Designing a minibinder against a CheX-like domain

The binder covers a largely hydrophobic face of β-sheet, along with the loops at its edges, on a chemotaxis phosphatase CheX-like domain-containing protein from Bacillota. The starting design has 84 residues and meets this face mainly through its second and third helices. All structures and changes in binding described here are computed rather than measured.

Target: MNIGEIKGIEFGNQFAKVIKDIMNSTSNLNLTVQNASEENEKEYPSFITGIMVLQGTRDVVLTLTFSKMAAAEIVKSLLGIKYDKMVDVEVYDTVMEITNMIAGRLKTAIIATGEHYQLTTPFVFVGANHFIGAKTRPIGIVKKFKDSHFEMLAGVFFL

Starting design: MKKKLEELLDEFLDELEKAKDDPKKKLDYAIRFYQKVKKSVNTAERTAASQVVGLAIFVFVTGGDDEDFKNLEKKARAIIDEAD

This is the structural model for those sequences.
């Protein structure tokens, strides 16, 4: 295992820790983590993805993908809005805010390694089952996070 | 001003085609597209452009092939059409 592989493993652990901590503090979730396979990604009922670009020497893209039910749970936790009263803008804004929080914490963790990044505005993409089958993917880490009744996907990709 | 947004989208899609296998250029073009729209068009069109950028970046990082990029164009135009 070379230095690059060791740094990749440490980064993956920090990435997972950031997500677990933020989702615990914002939504009272106790997530466990597992590596995602392409088949797990394909089968996840994705609905909305929050995207943040961390611009630096090497650009990093953060993705947070939620099912409709997972997004609704986060909205309920953050805004106190009942499921049947939610409107689209509340869901979009909530996903963007969670994405921004996670990206900010991840940036802080990366700064400890001597690297500096600027965050863009967060973006969101909405669409049922928006998995893209990949033959060539940028180097990245995709993980599934789950609690008893909640799942999400999160990815970080190095460009 | 829908015509302006469609012209910016056409320019962006042409830039993506020229970027070929360079995901950094594709990312730069996506951010540039959003900045152009942000300055030029109304709030509904800016929201549509944000979704187009999110979709495009998602395709870039998941390693989409030529078919995925054709689907990107179709979906991007649908998003913009619905902003109207």
């Amino acid at each position: 295992m070379n230095i690059g592989e060791i740094k990749g493993i440490e980064f993956g652990n920090q990435f997972a820790k950031v997500i677990k901590d933020i989702m615990n503090s914002t939504s009272n979730l106790n997530l466990t983590v597992q590596n995602a396979s392409e088949e797990n990604e394909k089968e996840y009922p994705s609905f909305i993805t929050g995207i943040m670009v961390l611009q630096g020497t090497r650009d990093v893209v953060l993705t947070l993908t939620f099912s409709k039910m997972a997004a609704a749970e986060i909205v309920k936790s953050l805004l106190g809005i009942k499921y049947d009263k939610m409107v689209d803008v509340e869901v979009y804004d909530t996903v963007m805010e969670i994405t921004n929080m996670i990206a900010g914490r991840l940036k802080t963790a990366i700064i400890a390694t001597g690297e500096h990044y600027q965050l863009t505005t967060p973006f969101v993409f909405v669409g049922a089952n928006h998995f893209i089958g990949a033959k060539t993917r940028p180097i990245g880490i995709v993980k599934k996070f789950k609690d008893s009744h909640f799942e999400m996907l999160a990815g970080v990709f190095f460009l | 001003m829908k015509k302006k947004l469609e012209e910016l989208l056409d320019e962006f899609l042409d830039e993506l085609e020229k970027a070929k296998d360079d995901p950094k250029k594709k990312l730069d073009y996506a951010i540039r597209f959003y900045q152009k729209v942000k300055k030029s068009v109304n709030t509904a069109e800016r929201t549509a452009a944000s979704q187009v950028v999110g979709l495009a970046i998602f395709v870039f990082v998941t390693g989409g092939d030529d078919e995925d990029f054709k689907n990107l164009e179709k979906k991007a135009r649908a998003i913009i059409d619905e902003a109207d």

Each variant is built on, and compared with, the best design so far, called the template. Substitutions are always in the binder.

1. Pro23Trp + Gly63Leu replaces a helix 2 proline resting on the target's Leu159 and a loop glycine that grazes target residues 133–138. The pair is expected to weaken binding. Leu63 packs against the target's Ile132 and Phe157 and makes a backbone hydrogen bond with its Gly133, but Trp23 finds no steady partner. Lost packing elsewhere may outweigh the gains.

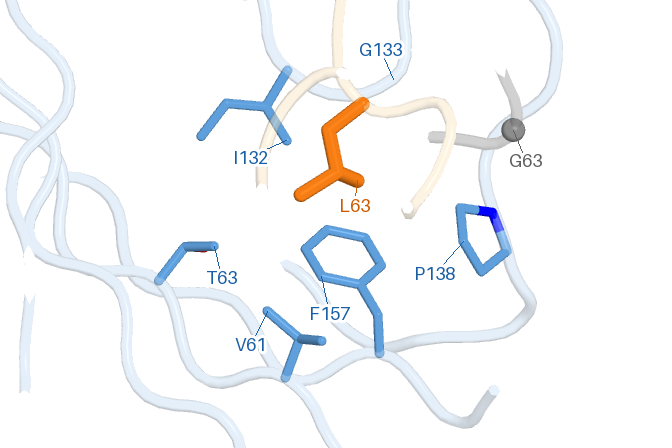
Gly63Leu near target Ile132, Gly133 and Phe157, with the old binder laid onto the new pose; in the close-ups, old side chains are gray, new ones orange and target residues blue. Here and below, any dashes link polar atoms that lie close in one sampled model; the text follows the consensus of the predictions, so the two can differ.

2. Pro23Val + Asp28Ile changes the same proline and an aspartate lying near the like-charged Asp59 of the target. Here predicted binding suffers badly. No reliable pose emerges, so the contacts cannot tell us why, but removing the charge repulsion does not rescue this pair.

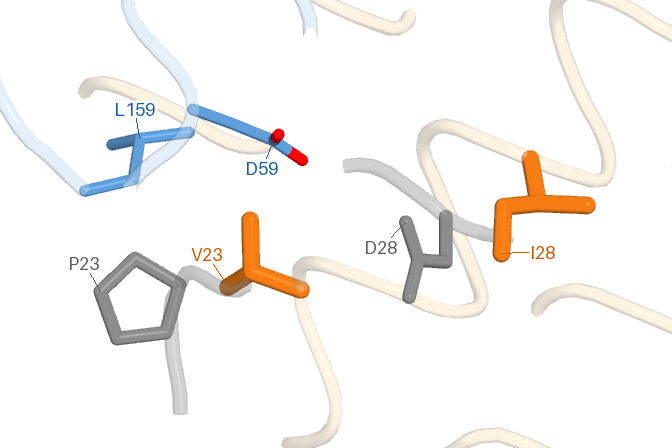
Pro23Val + Asp28Ile, with target Asp59 and Leu159.

3. Asp28Asn + Gly63Tyr revisits the aspartate near target Asp59 and the glycine beside the target's 133–138 loop. With these changes, affinity will probably decrease. Asn28 hydrogen-bonds to target Gln55 and Tyr63 lies against target Thr136, Arg137 and Pro138, but the binder lets go of target Leu159 and Ile132. Both bulky replacements for Gly63 accompany a setback, so this loop may need glycine's small size or flexibility.

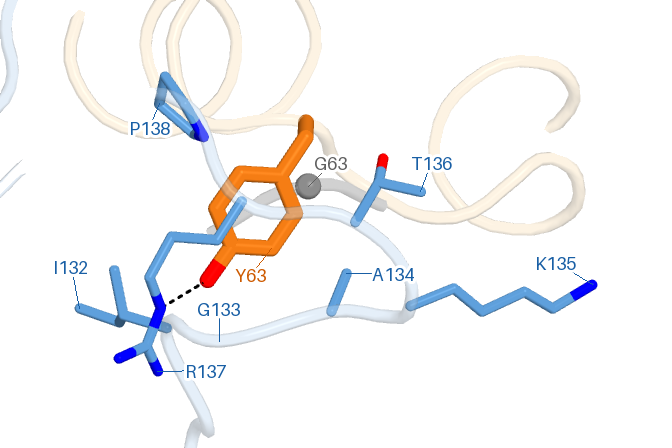
Gly63Tyr beside target Thr136, Arg137 and Pro138.

4. Ser50Asn + Leu55Gln alters helix 3, where the serine only brushes target Phe123 and Val124 and the leucine packs on target Phe125. The variant's modelled grip is tighter than before, and it becomes the template. Asn50 hydrogen-bonds to the backbone of target Pro122 and Val124 and packs against Phe123, while Gln55 keeps the Phe125 contact. The longer amide at position 50 plausibly helps by reaching backbone groups that serine misses, though neither substitution is tested alone.

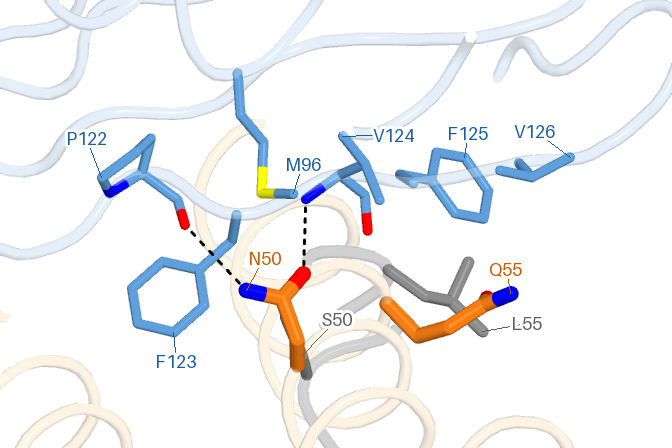
Ser50Asn + Leu55Gln along target Pro122 to Val126.

5. Phe58Tyr + Phe60Ile changes two helix 3 rings, the first lying on target Phe125, His130 and Ile132, the second without a steady target contact. Versus the template, this variant is probably the stronger binder, and both substitutions are carried forward. Tyr58 keeps the same partners, and Ile60 just grazes target Arg137 and Leu159. Such small differences leave the gain unexplained.

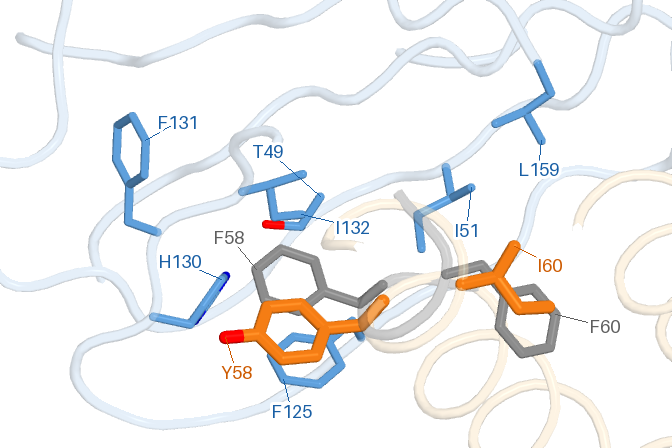
Phe58Tyr + Phe60Ile, with target Phe125, His130, Ile132 and Leu159.

6. Gln51Arg + Ile57Arg replaces, in helix 3, a glutamine lightly touching target Tyr92 and Val124 and an isoleucine seated on target Ile51 and Phe123. This is expected to weaken binding greatly. The model cannot place the binder with confidence. A long, charged side chain at position 57 would be costly to bury on that hydrophobic patch, which is a likely cause.

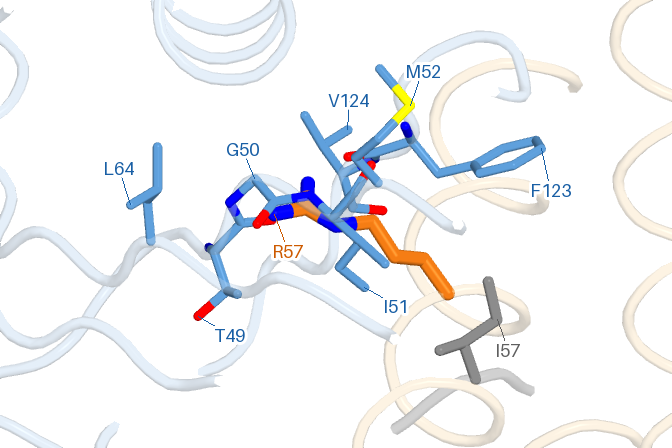
Ile57Arg near target Ile51 and Phe123, with the variant laid onto the earlier design's pose.

7. Ile57Val + Val61Tyr shortens that isoleucine and enlarges a helix 3 valine that packs against the target's own Val61 and Phe157. In this case computed binding suffers. Val57 touches target Ile51 and Val53 but no longer Phe123, while Tyr61 adds target Thr63 and Leu159 to its partners. The broader contact perhaps fails to repay the loss at Phe123, or the ring may fit awkwardly.

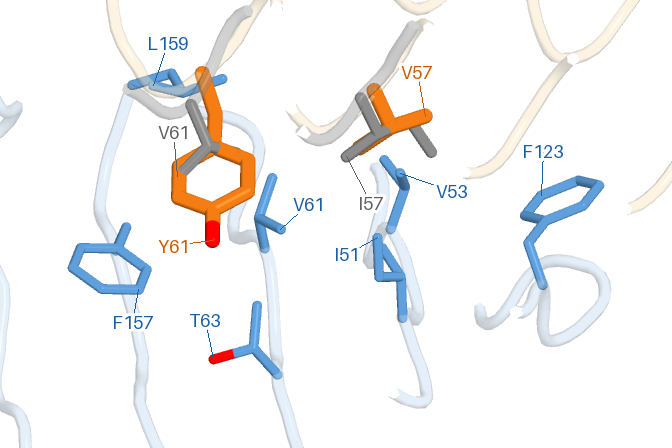
Ile57Val + Val61Tyr, with target Ile51, Val53, Val61, Phe123 and Phe157.

8. Leu27Phe + Asn50Met replaces a helix 2 leucine touching target Val53, Asp59 and Leu159, and the asparagine bonded to the target backbone. Affinity will probably fall sharply. Phe27 retains only target Val53, and neighbouring Ile31 is drawn off its former partners. Met50 packs on target Met96 and Phe123, but cannot make the amide's hydrogen bonds. Either loss could account for the result.

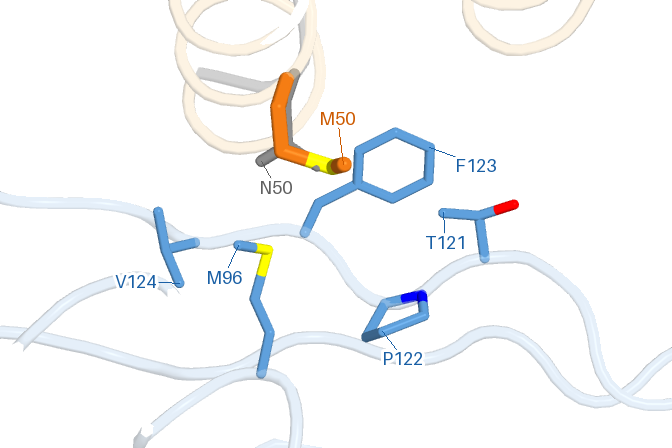
Asn50Met, with target Met96, Pro122, Phe123 and Val124.

9. Pro23Glu + Tyr34Trp changes the proline, now only just reaching target Leu159, and a helix 2 tyrosine on target Phe123. The predicted grip is about as tight as before, so the template stays. Trp34 keeps Phe123 and hydrogen-bonds to target Thr121, Glu23 makes only glancing contacts, and the binder's Gln55 loses a hydrogen bond to the backbone of target Val126. Gains and losses may simply cancel.

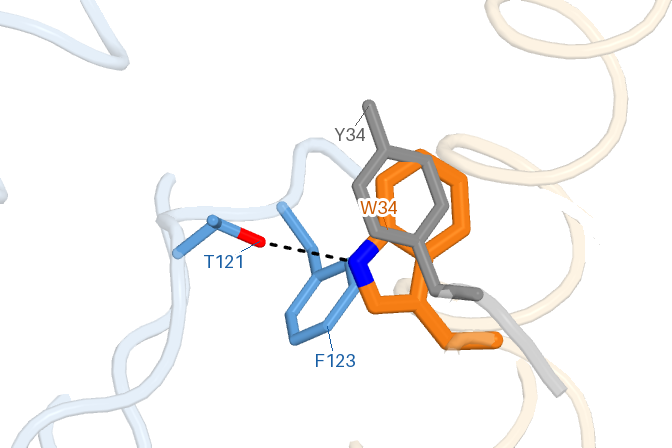
Tyr34Trp beside target Thr121 and Phe123.

10. Lys24Glu + Ile31Trp acts on helix 2. The lysine forms a salt bridge with target Asp59 and a hydrogen bond to the backbone of target Gly56, and the isoleucine packs on target Val53, Gln55 and Thr120. Against the template, this is probably a much weaker binder. There is no dependable pose to inspect, but glutamate would repel Asp59, and tryptophan may be too large for its site.

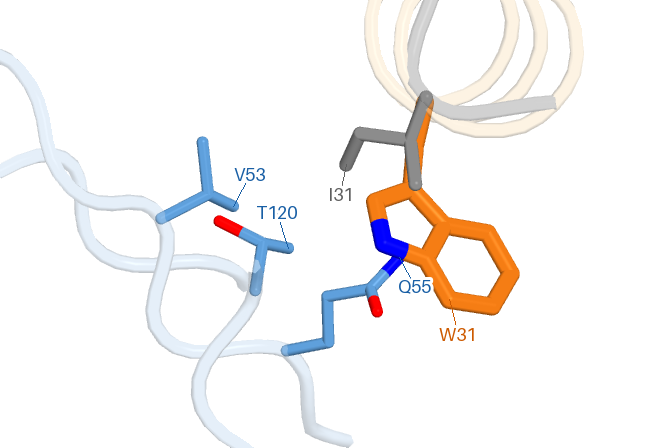
Ile31Trp among target Val53, Gln55 and Thr120, with the variant laid onto the earlier design's pose.

11. Lys24Arg + Val61Pro exchanges that salt-bridging lysine and the valine on target Val61 and Phe157. The combination is expected to weaken binding severely, and the model settles on no convincing complex. Arginine keeps the charge, so I suspect the proline, which lacks the backbone NH needed to continue helix 3. The two effects cannot be separated here.

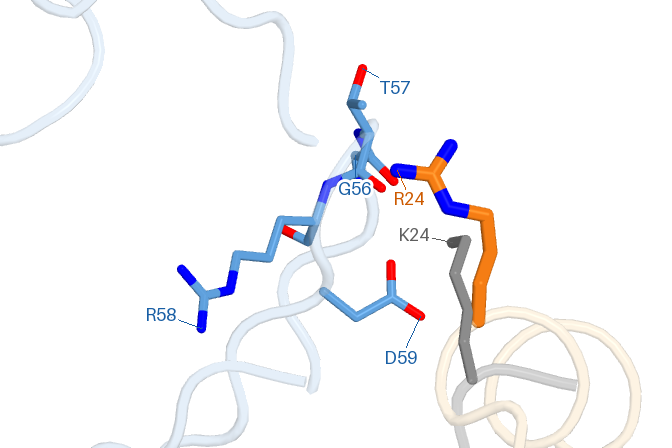
Lys24Arg near target Gly56 and Asp59, with the variant laid onto the earlier design's pose.

12. Leu27Tyr + Ile60Thr replaces the leucine on target Val53, Asp59 and Leu159, and the isoleucine grazing target Arg137 and Leu159. Modelled binding suffers greatly. The pose shifts, Tyr27 loses target Asp59, and Thr60 has no steady contact. As with Phe27, the binder's Ile31 leaves target Val53 and Gln55, suggesting that a ring at position 27 disturbs the seating of helix 2.

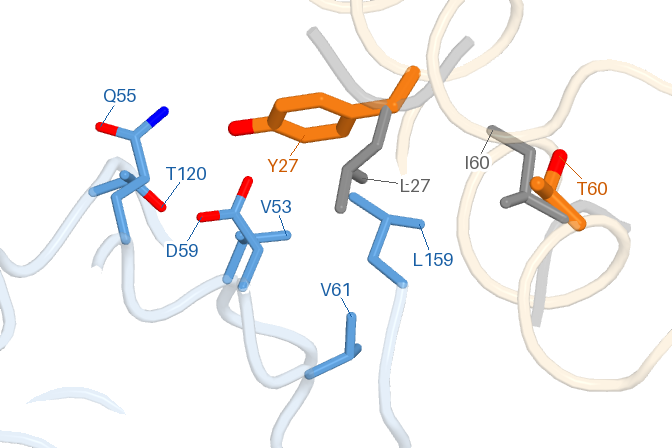
Leu27Tyr + Ile60Thr, with target Val53, Gln55, Asp59 and Leu159.

13. Lys38Arg + Ile57Met changes a helix 2 lysine with no steady target contact and the isoleucine on target Ile51 and Phe123. Affinity will probably decrease steeply. No trustworthy pose is available to explain it. Still, arginine, valine and methionine at position 57 all appear in variants predicted to be weaker, hinting that isoleucine's shape matters as well as its hydrophobicity.

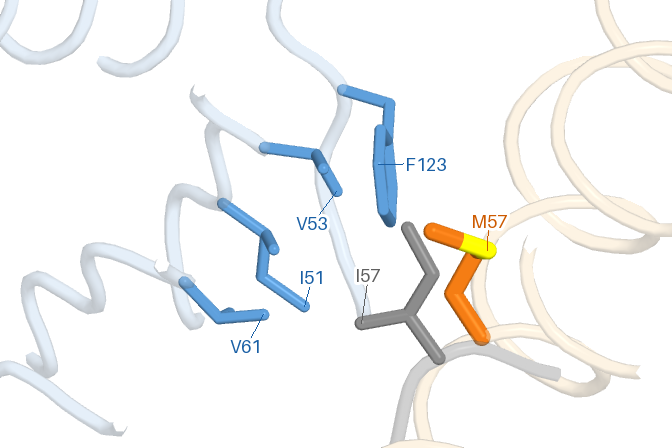
Ile57Met, with target Ile51, Val53, Val61 and Phe123.

14. Asn50Met + Val53Ile replaces the backbone-bonding asparagine and a helix 3 valine on target Phe123. The computed grip is far looser than before. Ile53 keeps that contact, while Met50 again trades hydrogen bonds for packing on target Met96. With both Met50 variants faring so poorly, the lost hydrogen bonds are the likeliest explanation.

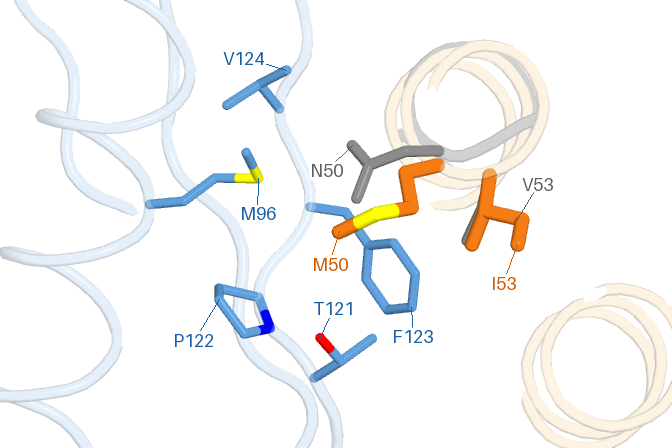
Asn50Met + Val53Ile, with target Met96, Pro122, Phe123 and Val124.

15. Ile31Leu + Gln55Met changes the isoleucine on target Val53, Gln55 and Thr120, and the binder glutamine that packs on target Phe125 and bonds to the Val126 backbone. Compared with the template, this is probably the stronger binder, and it takes over. Leu31 exchanges target Gln55 for Phe123, and Met55 keeps Phe125 without the hydrogen bond. Helix 3 also gains contacts with target Thr49, Val61 and Ile132, so better overall hydrophobic packing may be responsible.

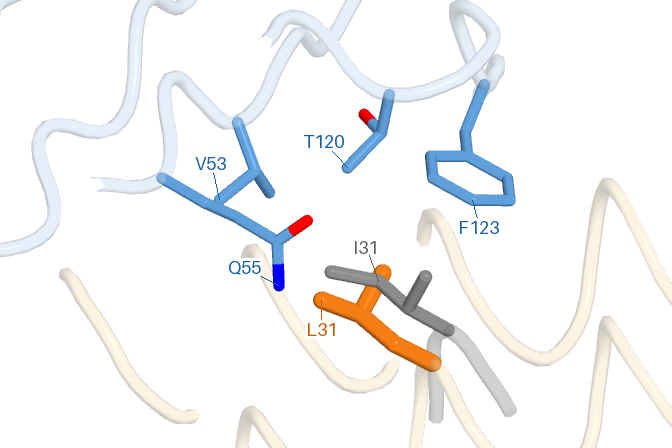
Ile31Leu, with target Val53, Gln55, Thr120 and Phe123.

The best design is variant 15, which carries Ile31Leu + Ser50Asn + Leu55Met + Phe58Tyr + Phe60Ile. It has a confidently modelled interface and is predicted to bind far better than the start.

Final design: MKKKLEELLDEFLDELEKAKDDPKKKLDYALRFYQKVKKSVNTAERTAANQVVGMAIYVIVTGGDDEDFKNLEKKARAIIDEAD

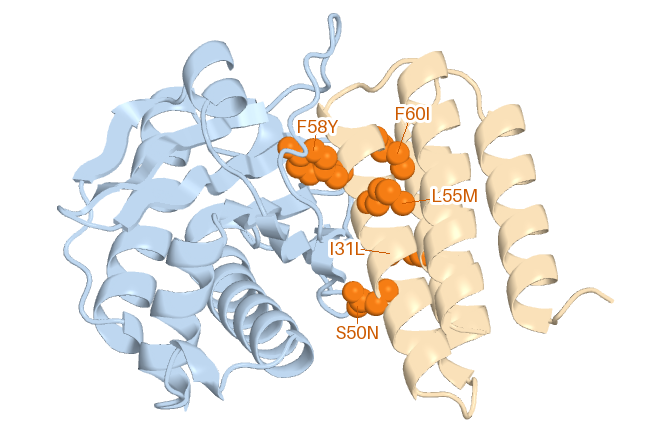
The final complex, with the target pale blue, the binder pale orange and side chains that differ from the start as orange spheres.

What this target wants has to be inferred from paired substitutions. The predictions favor medium-sized aliphatic side chains on its sheet: binder Leu27 and Leu31 against target Val53, binder Ile57 against target Ile51 and Phe123, and binder Val61 against target Phe157. Binder Val53 and an aromatic at position 34 also cover Phe123, while binder Met55 and Tyr58 cover target Phe125, the tyrosine extending to His130 and Ile132.

They also favor two polar anchors in the binder, Asn50 for the backbone of target Pro122 and Val124, and Lys24 for target Asp59. The binder changes they argue against are rings at 27, tryptophan at 31, an acid at 24, methionine at 50, replacement of Ile57, proline within helix 3 and bulk at Gly63. New contacts count for little in these models when they come at the expense of the existing fit.